Scientist: The target is a GNAT family N-acyltransferase from Rhodobacterales: GIGRSYSAQHYDLGGLRDFAGPMLEVGRFCVHPAHPDPEILRIAWAVLTRHVDATGAQLLFGCSSFPGTDTEGYANAFAMLRERHLAPKQWLPRVKAPEVFRFPPLPRSLDAPRARALMPPLLRTYLMMGGWVSDHAVMDRQLNTMHVFTGVEVGTIPSARVRALRQMAGRVGQGDRGFQTPARASPLPR

The starting minibinder is: MFLVIIFFDKDGKLIEVREFEVDDDFDEEEIIKRAKYEKEEVKKKYGIDEDDLRAYFYVLWLFDF

A model of the two together, with the target as the first chain:
């Protein structure tokens, strides 16, 4: 179950125990470049759609990392996440990790473009897909990062975006272990 | 568990995507070792210098109820 996931080492995912359907955890082990070209991220998402189609996953989830541990420098990004992108209450991760930063309320005056620019590109892509996040970041001082839990309900991804990703996935091909798309039930829109 | 590796050049141009099913108990060290092996194979296949080959990789883990 989800309790054996990498994310569950850092977040209490008890609320997701009741999520109906297969779930796919996306774990990153990216080393370089630290900020991949947007085209590479699009390709990564395109390949991911093949795996969603093959598995029938209805939820994508994982940890999205911010470089460094400067909570003050990221405060406006975290406030925006709290205000606009929180997980539904039933699935909101509870605190489990020993050191966390709870997101502050939105300040009276927010430079929204600047706050959004502080977010890592992968997180911004999740949010564009309709994704949602924890109400806190987990501090990882050993790796000099902070991360947030991110989830995306596959059925809410806009159909035009899914079509573009599938088209790109077809152009990049499959490796020797290519998946066969099930004859019917992908939760991704056509 | 699946390992997905996207290889690209220093200009950001896609070279190849490689995908592998691996044991669910692969730890981070084993995944990094596999990625290094695959990087060497891609270097040989395309004749690319070490400094010109970049990789972005991620792991997918399915949870079914």
């Amino acid at each position: 179950g989800i309790g054996r996931s990498y994310s569950a080492q850092h977040y209490d995912l008890g609320g997701l125990r009741d999520f109906a359907g297969p779930m796919l955890e996306v774990g990153r082990f990216c080393v370089h470049p630290a900020h991949p070209d947007p085209e590479i991220l699009r390709i990564a998402w395109a390949v991911l759609t093949r795996h969603v189609d093959a598995t029938g996953a209805q939820l994508l989830f994982g940890c999205s990392s911010f470089p460094g541990t400067d909570t003050e420098g990221y405060a406006n990004a975290f406030a925006m996440l709290r205000e606009r992108h929180l997980a539904p209450k039933q699935w909101l991760p509870r605190v489990k990790a020993p050191e966390v930063f709870r997101f502050p309320p939105l300040p009276r005056s927010l430079d929204a473009p600047r706050a959004r620019a502080l977010m890592p590109p992968l997180l911004r892509t999740y949010l564009m897909m309709g994704g949602w996040v924890s109400d806190h970041a987990v501090m990882d001082r050993q790796l000099n990062t902070m991360h947030v839990f991110t989830g995306v309900e596959v059925g809410t991804i806009p159909s035009a975006r899914v079509r573009a990703l599938r088209q790109m996935a077809g152009r990049v091909g499959q490796g020797d272990r290519g998946f066969q798309t099930p004859a019917r039930a992908s939760p991704l829109p056509r | 568990m699946f390992l997905v590796i996207i290889f690209f050049d220093k200009d950001g141009k896609l070279i190849e995507v490689r995908e592998f099913e691996v044991d669910d108990d692969f730890d981070e060290e084993e995944i990094i070792k596999r990625a290094k092996y695959e990087k060497e194979e891609v270097k040989k296949k395309y004749g690319i210098d070490e400094d010109d080959l970049r990789a972005y990789f991620y792991v997918l883990w399915l949870f079914d109820f």

Every structure and effect on binding here comes from computation, not experiment.

If we introduce F2L+L62E, should we expect the binder to improve?

Colleague: No, expect a large decline. Binder Leu2 still touches target His51, as Phe2 does. Binder Leu62 rests against target Leu24 and Thr55, whereas glutamate keeps only Thr55. A charge beside a nonpolar leucine is plausibly costly, though either mutation could contribute.

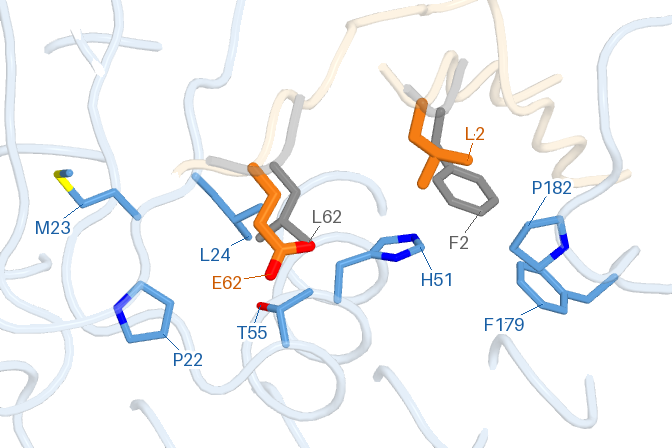
L62E and F2L with target Leu24, His51 and Thr55, showing old side chains in gray, new ones in orange and target residues in blue. The close-ups each come from a single predicted structure, whose polar contacts are dashed; the text goes by what most predictions agree on, which may be fewer bonds.

Scientist: Suppose I introduce Y56F+V59A. What happens to binding?

Colleague: It is predicted to stay about level. Binder Phe56 gives up tyrosine's hydrogen bond to target Arg28 but still covers target Pro36, Ile40, Leu41 and Ala44. Binder Ala59 retains the backbone hydrogen bond with target Gly27, which needs no side-chain atoms.

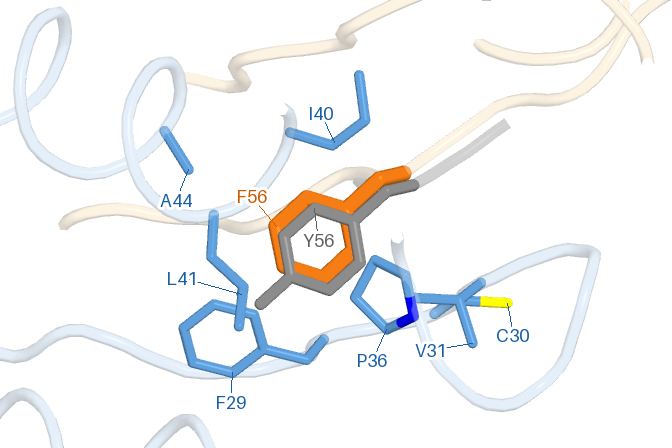
Y56F with target Pro36, Ile40, Leu41 and Ala44.

Scientist: How would you characterise the impact of Y56N+L62K on the bound state?

Colleague: The modelled bound state is destabilised. Binder Asn56 hydrogen-bonds to the target's Cys30 backbone, but of tyrosine's broad packing only target Ile40 remains. Binder Lys62 loses target Leu24. Both mutations sacrifice nonpolar contact, which may explain the decline.

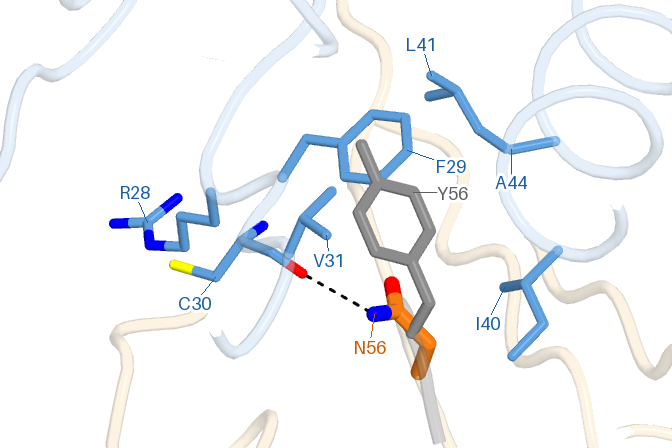
Y56N with target Cys30, Ile40, Leu41 and Ala44.

Scientist: Say whether E19A+I31L+F65L raises binding.

Colleague: It doesn't; predicted binding falls. Binder Glu19 lies against target Val47, forms a salt bridge with Arg50 and hydrogen-bonds to His51. Alanine loses all three, making it the likeliest cause, though it isn't tested alone. Binder position 31 has no lasting contact either way, and position 65 trades target Met23 for Ala20.

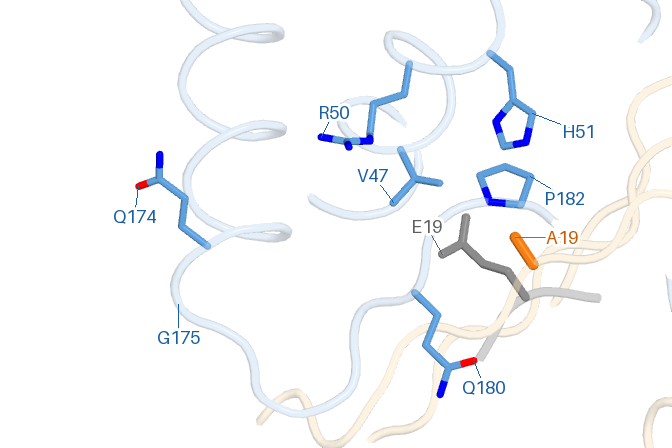
E19A with target Val47, Arg50 and His51.

Scientist: Should we expect an improvement from E19R+E28F+V59A?

Colleague: No, expect a steep decline. The binder can't be placed reliably, so its new contacts are unknown. Arginine at binder position 19 might repel target Arg50, glutamate's partner. Binder Glu28 and Val59, which both touch target Phe29, change too, although V59A is tolerated alongside Y56F.

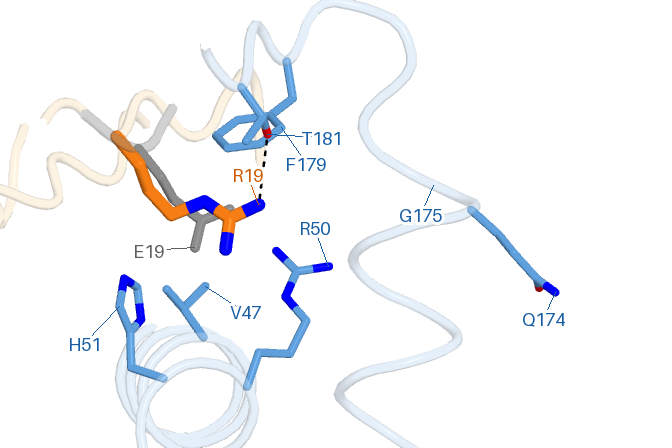
E19R with target Val47, Arg50 and His51.

Scientist: What happens to binding with E41Q+A55M?

Colleague: Predicted binding stays roughly put. Binder helix position 41 has no persistent target contact with either side chain. Binder Ala55 only grazes target His32, and methionine finds no steady partner. We keep the starting design as the parent sequence.

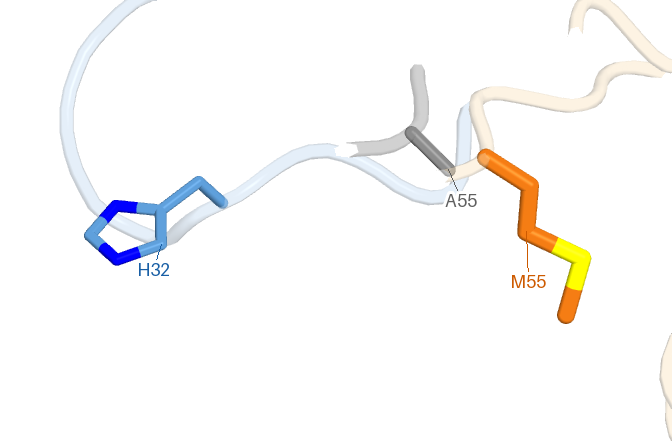
A55M with target His32.

Scientist: How does F2L+I31T affect the bound state?

Colleague: It is predicted to be destabilised. Binder Leu2 keeps target His51 and adds Pro182, while binder Thr31 picks up target Phe29. However, binder Val4 loses target Val47 and binder Tyr56 loses target Leu41. A flat ring may suit His51 better than leucine does, or threonine may unsettle the binder's helix.

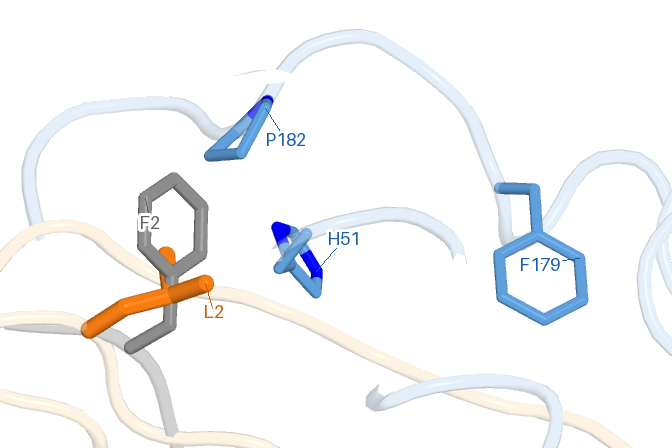
F2L with target His51, Phe179 and Pro182.

Scientist: Tell me whether F8L+L62H+D64N raises binding.

Colleague: It doesn't; computed binding is essentially flat. The pose shifts, with binder position 8 moving from target Ile40 to Asp37 and binder Asn64 drawing away from target Pro22. Binder His62 loses target Thr55 but keeps Leu24, perhaps because a mostly neutral ring fits there better than glutamate or lysine.

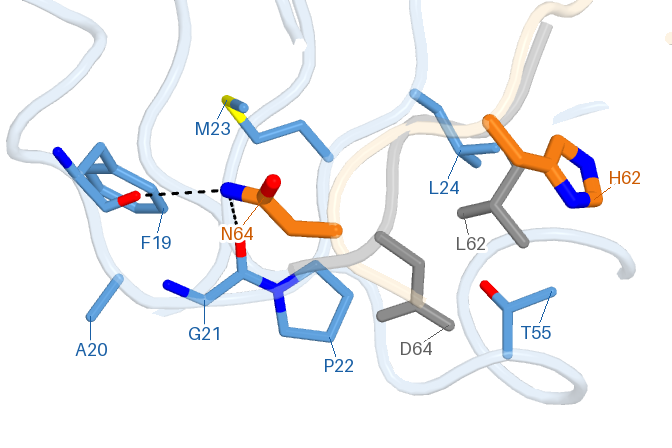
L62H and D64N with target Pro22, Leu24 and Thr55.

Scientist: If we introduce V17L+V59H+L60E, should the binder improve?

Colleague: No, a large decline is expected, and no dependable binding arrangement emerges. In the parent sequence, binder Leu60 sits among target Leu24, Val26, Leu48 and His51. Burying glutamate in that largely hydrophobic pocket would probably be expensive. Binder Val17 and Val59, which touch target Val172 and Phe29 respectively, also change, so the blame may be shared.

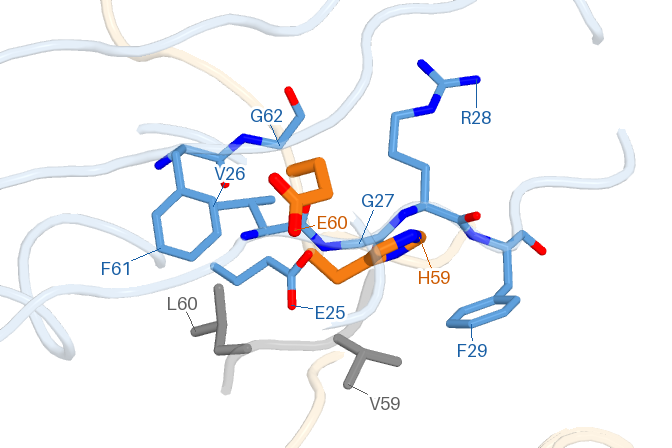
L60E and V59H laid onto the earlier design's pose, with target Val26, Gly27 and Phe29.

Scientist: Suppose I make F20Q+L62V. What does binding do?

Colleague: Predicted binding decreases. Binder Gln20 gains target Ala185, where phenylalanine has no regular partner, and binder Val62 still meets target Leu24 and Thr55. Binder Phe63 loses target Ile2. The shorter valine may fit less snugly, but the contacts don't clearly explain the decline.

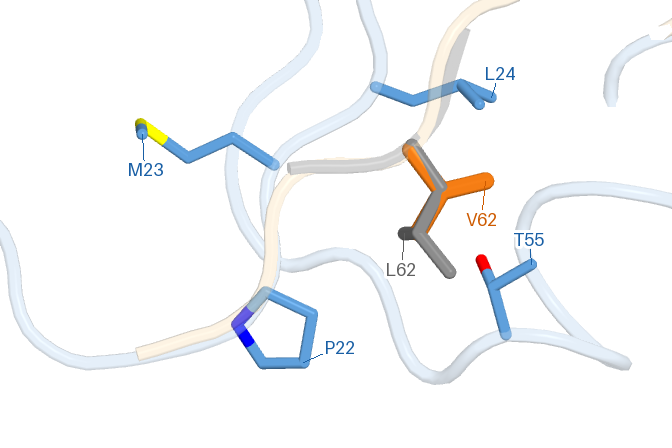
L62V with target Leu24 and Thr55.

Scientist: How would you describe the effect of E19Y+F20G on the bound state?

Colleague: It is strongly destabilised in the prediction. Binder Tyr19 abandons target Val47, Arg50 and His51 for a loop containing target Asp176, Arg177 and Phe179. Those new contacts apparently fail to compensate. Glycine at binder position 20 could also loosen the second strand by making its backbone more flexible.

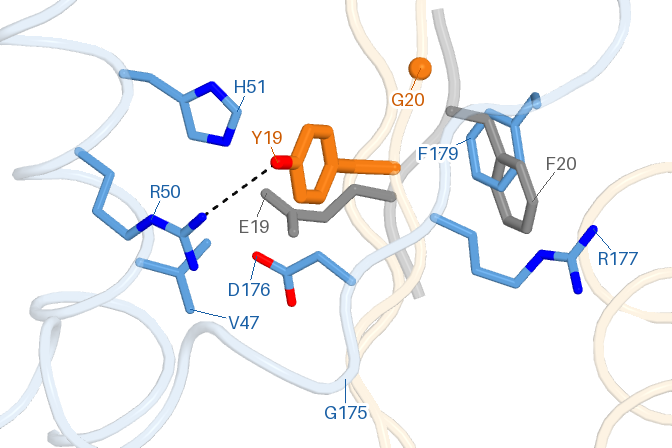
E19Y and F20G with target Arg50, His51, Asp176 and Phe179.

Scientist: Say whether L62D+F65I strengthens binding.

Colleague: It doesn't; it lowers predicted binding. Binder Ile65 preserves phenylalanine's contact with target Met23, but binder Asp62 only skims target Leu24 and Thr55. As with glutamate and lysine, a charged side chain seems a poor substitute for leucine here.

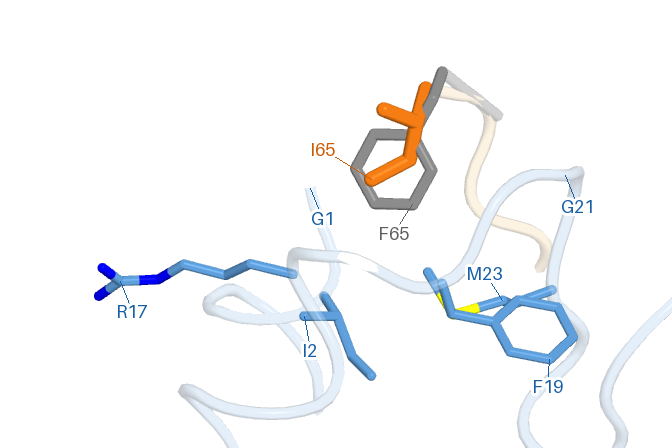
F65I with target Phe19, Gly21 and Met23.

Scientist: Should we expect G12S+F57Y+W61Q to improve the binder?

Colleague: Yes, improvement is expected, and this variant becomes the parent sequence. In a binder loop, Gly12 merely brushes target Ile40, whereas serine's hydroxyl offers a hydrogen-bond donor, and Ser12 bonds to target Asp37. Binder Gln61 keeps the backbone pairing with target Glu25, while binder Tyr57 loses the backbone bond to target Phe29 and most of its packing. The pose also shifts, so no single mutation can take the credit.

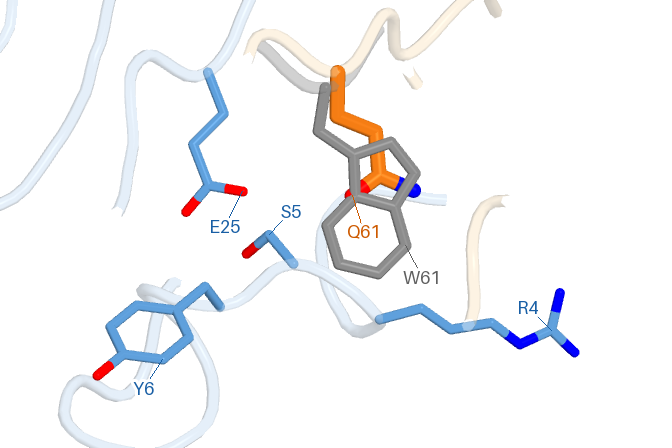
W61Q with target Arg4, Ser5, Tyr6 and Glu25.

Scientist: What happens to binding if I add A55M+V59T?

Colleague: Predicted binding increases, and both mutations join the parent sequence. Threonine has valine's strand-friendly branched shape but carries a hydroxyl. Binder Thr59 keeps the backbone pairing with target Gly27 and adds hydrogen bonds to that residue's backbone and to target Arg28, which also gains a salt bridge with binder Glu28. Binder Met55, like the alanine it replaces, has no lasting contact, so V59T is the likelier contributor, though it isn't isolated.

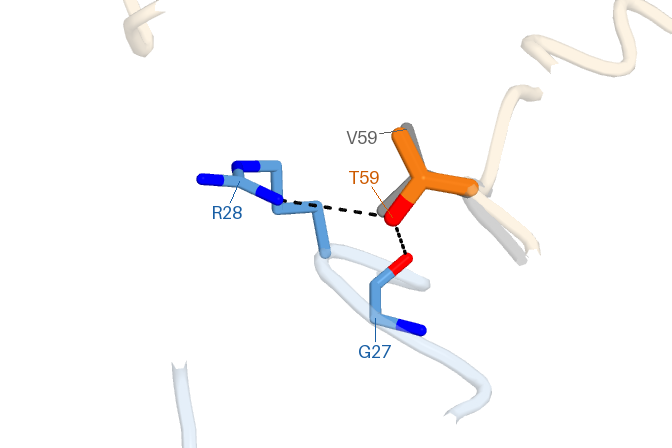
V59T with target Gly27 and Arg28.

Scientist: What is the impact of R34H+K36F on the bound state?

Colleague: The modelled stability is about unaltered, so the parent sequence stays. Binder Arg34, on the helix, hydrogen-bonds to the target's Ser186 backbone and leans on Leu188, while histidine hardly reaches Ser186. Binder position 36 engages nothing steadily either way. These contacts with the target's tail appear to matter little.

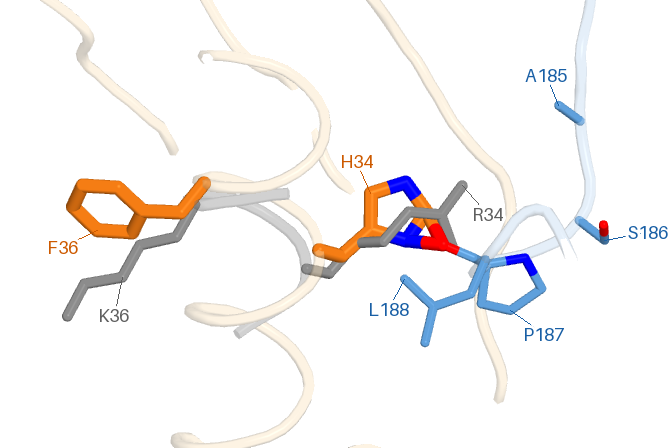
R34H and K36F with target Ser186 and Leu188.

Scientist: Does Y56V+F65Q raise binding?

Colleague: It doesn't; predicted binding is roughly flat, and neither mutation is kept. Binder Val56 loses tyrosine's hydrogen bond to target Asp37 but keeps target Ile40 and adds Phe29 and Val31, so nonpolar packing may compensate. At the binder's end, Gln65 exchanges target Ala20 and Gly21 for Met23 and a hydrogen bond to the Leu16 backbone.

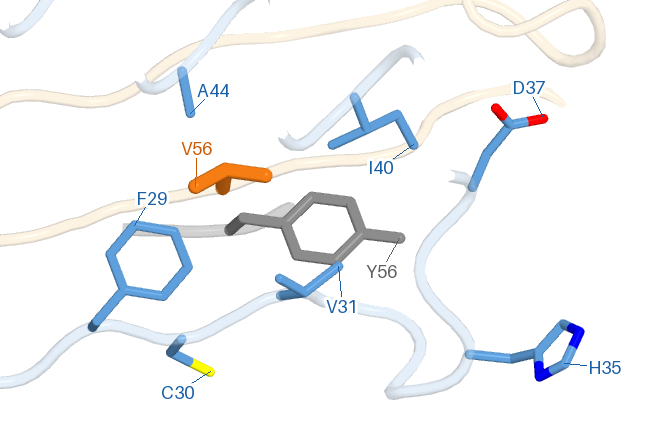
Y56V with target Phe29, Val31, Asp37 and Ile40.

Scientist: If we introduce F2I+R34H+R54K, should we expect a better binder?

Colleague: No, expect a decline. Binder Arg54 contacts target Pro36 and forms a salt bridge with Asp37; lysine holds neither, despite sharing its charge. Binder Ile2 still meets target His51, but without a ring, and binder His34 again loosens from the target's tail. Since R34H is tolerated alongside K36F, the other two mutations are more suspect.

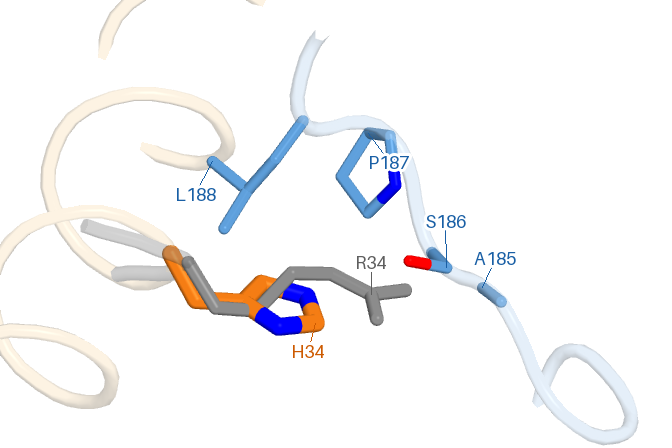
R34H with target Ala185, Ser186 and Leu188.

Scientist: Suppose I introduce Y56R+T59L. What happens to binding?

Colleague: It is predicted to decrease. Binder Arg56 forms a salt bridge with target Asp37 and bonds to the Cys30 and His35 backbones, but leaves target Ile40. Binder Leu59 keeps the backbone pairing with target Gly27 but lacks threonine's extra hydrogen bonds. Either loss could outweigh the gains.

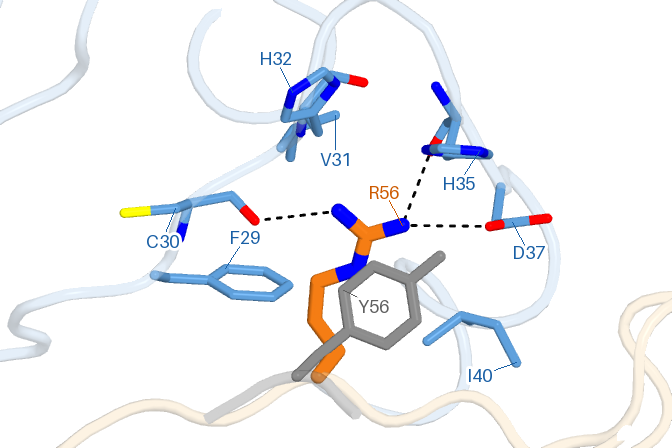
Y56R with target Cys30, His35, Asp37 and Ile40.

Scientist: Which design is best overall?

Colleague: The one carrying G12S+A55M+F57Y+V59T+W61Q, which has a confidently modelled interface and is predicted to bind far better than the start: MFLVIIFFDKDSKLIEVREFEVDDDFDEEEIIKRAKYEKEEVKKKYGIDEDDLRMYYYTLQLFDF

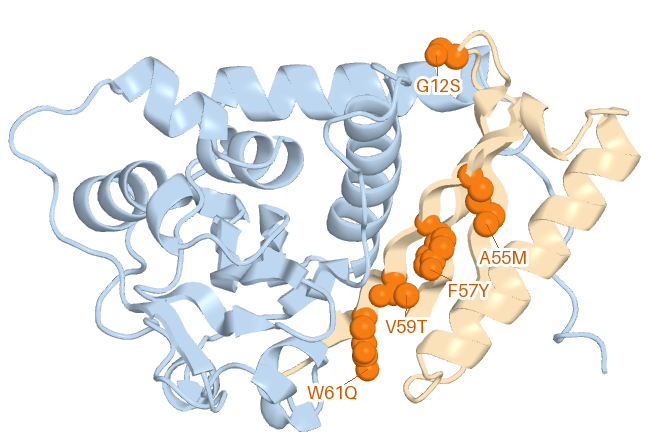
The whole final complex, with the target pale blue, the binder pale orange and side chains that differ from the start as orange spheres.

Scientist: What does this target want from a binder?

Colleague: The predictions favor a binder strand whose positions 59, 61 and 63 pair with the backbone of target Gly27, Glu25 and Met23. Along it they favor hydrophobic side chains: binder Leu60 against target Leu24, Val26 and Leu48, binder Leu62 against target Leu24 and Thr55, and binder Phe63 against the target's N-terminus and Phe61. Binder position 56 tolerates tyrosine, phenylalanine or valine beside target Ile40.

Around that core, they favor binder Phe2 on target His51 and well-placed polar groups: binder Glu19 for target Arg50 and His51, binder Thr59 for target Gly27 and Arg28, and binder Ser12 and Arg54 for target Asp37.

Because the mutations come in groups, each preference is an inference. On the binder, the predictions argue against charge at 60 or 62, asparagine or arginine at 56, removing the ring at 2, and replacing Glu19, even in exchange for more contact with the target's tail.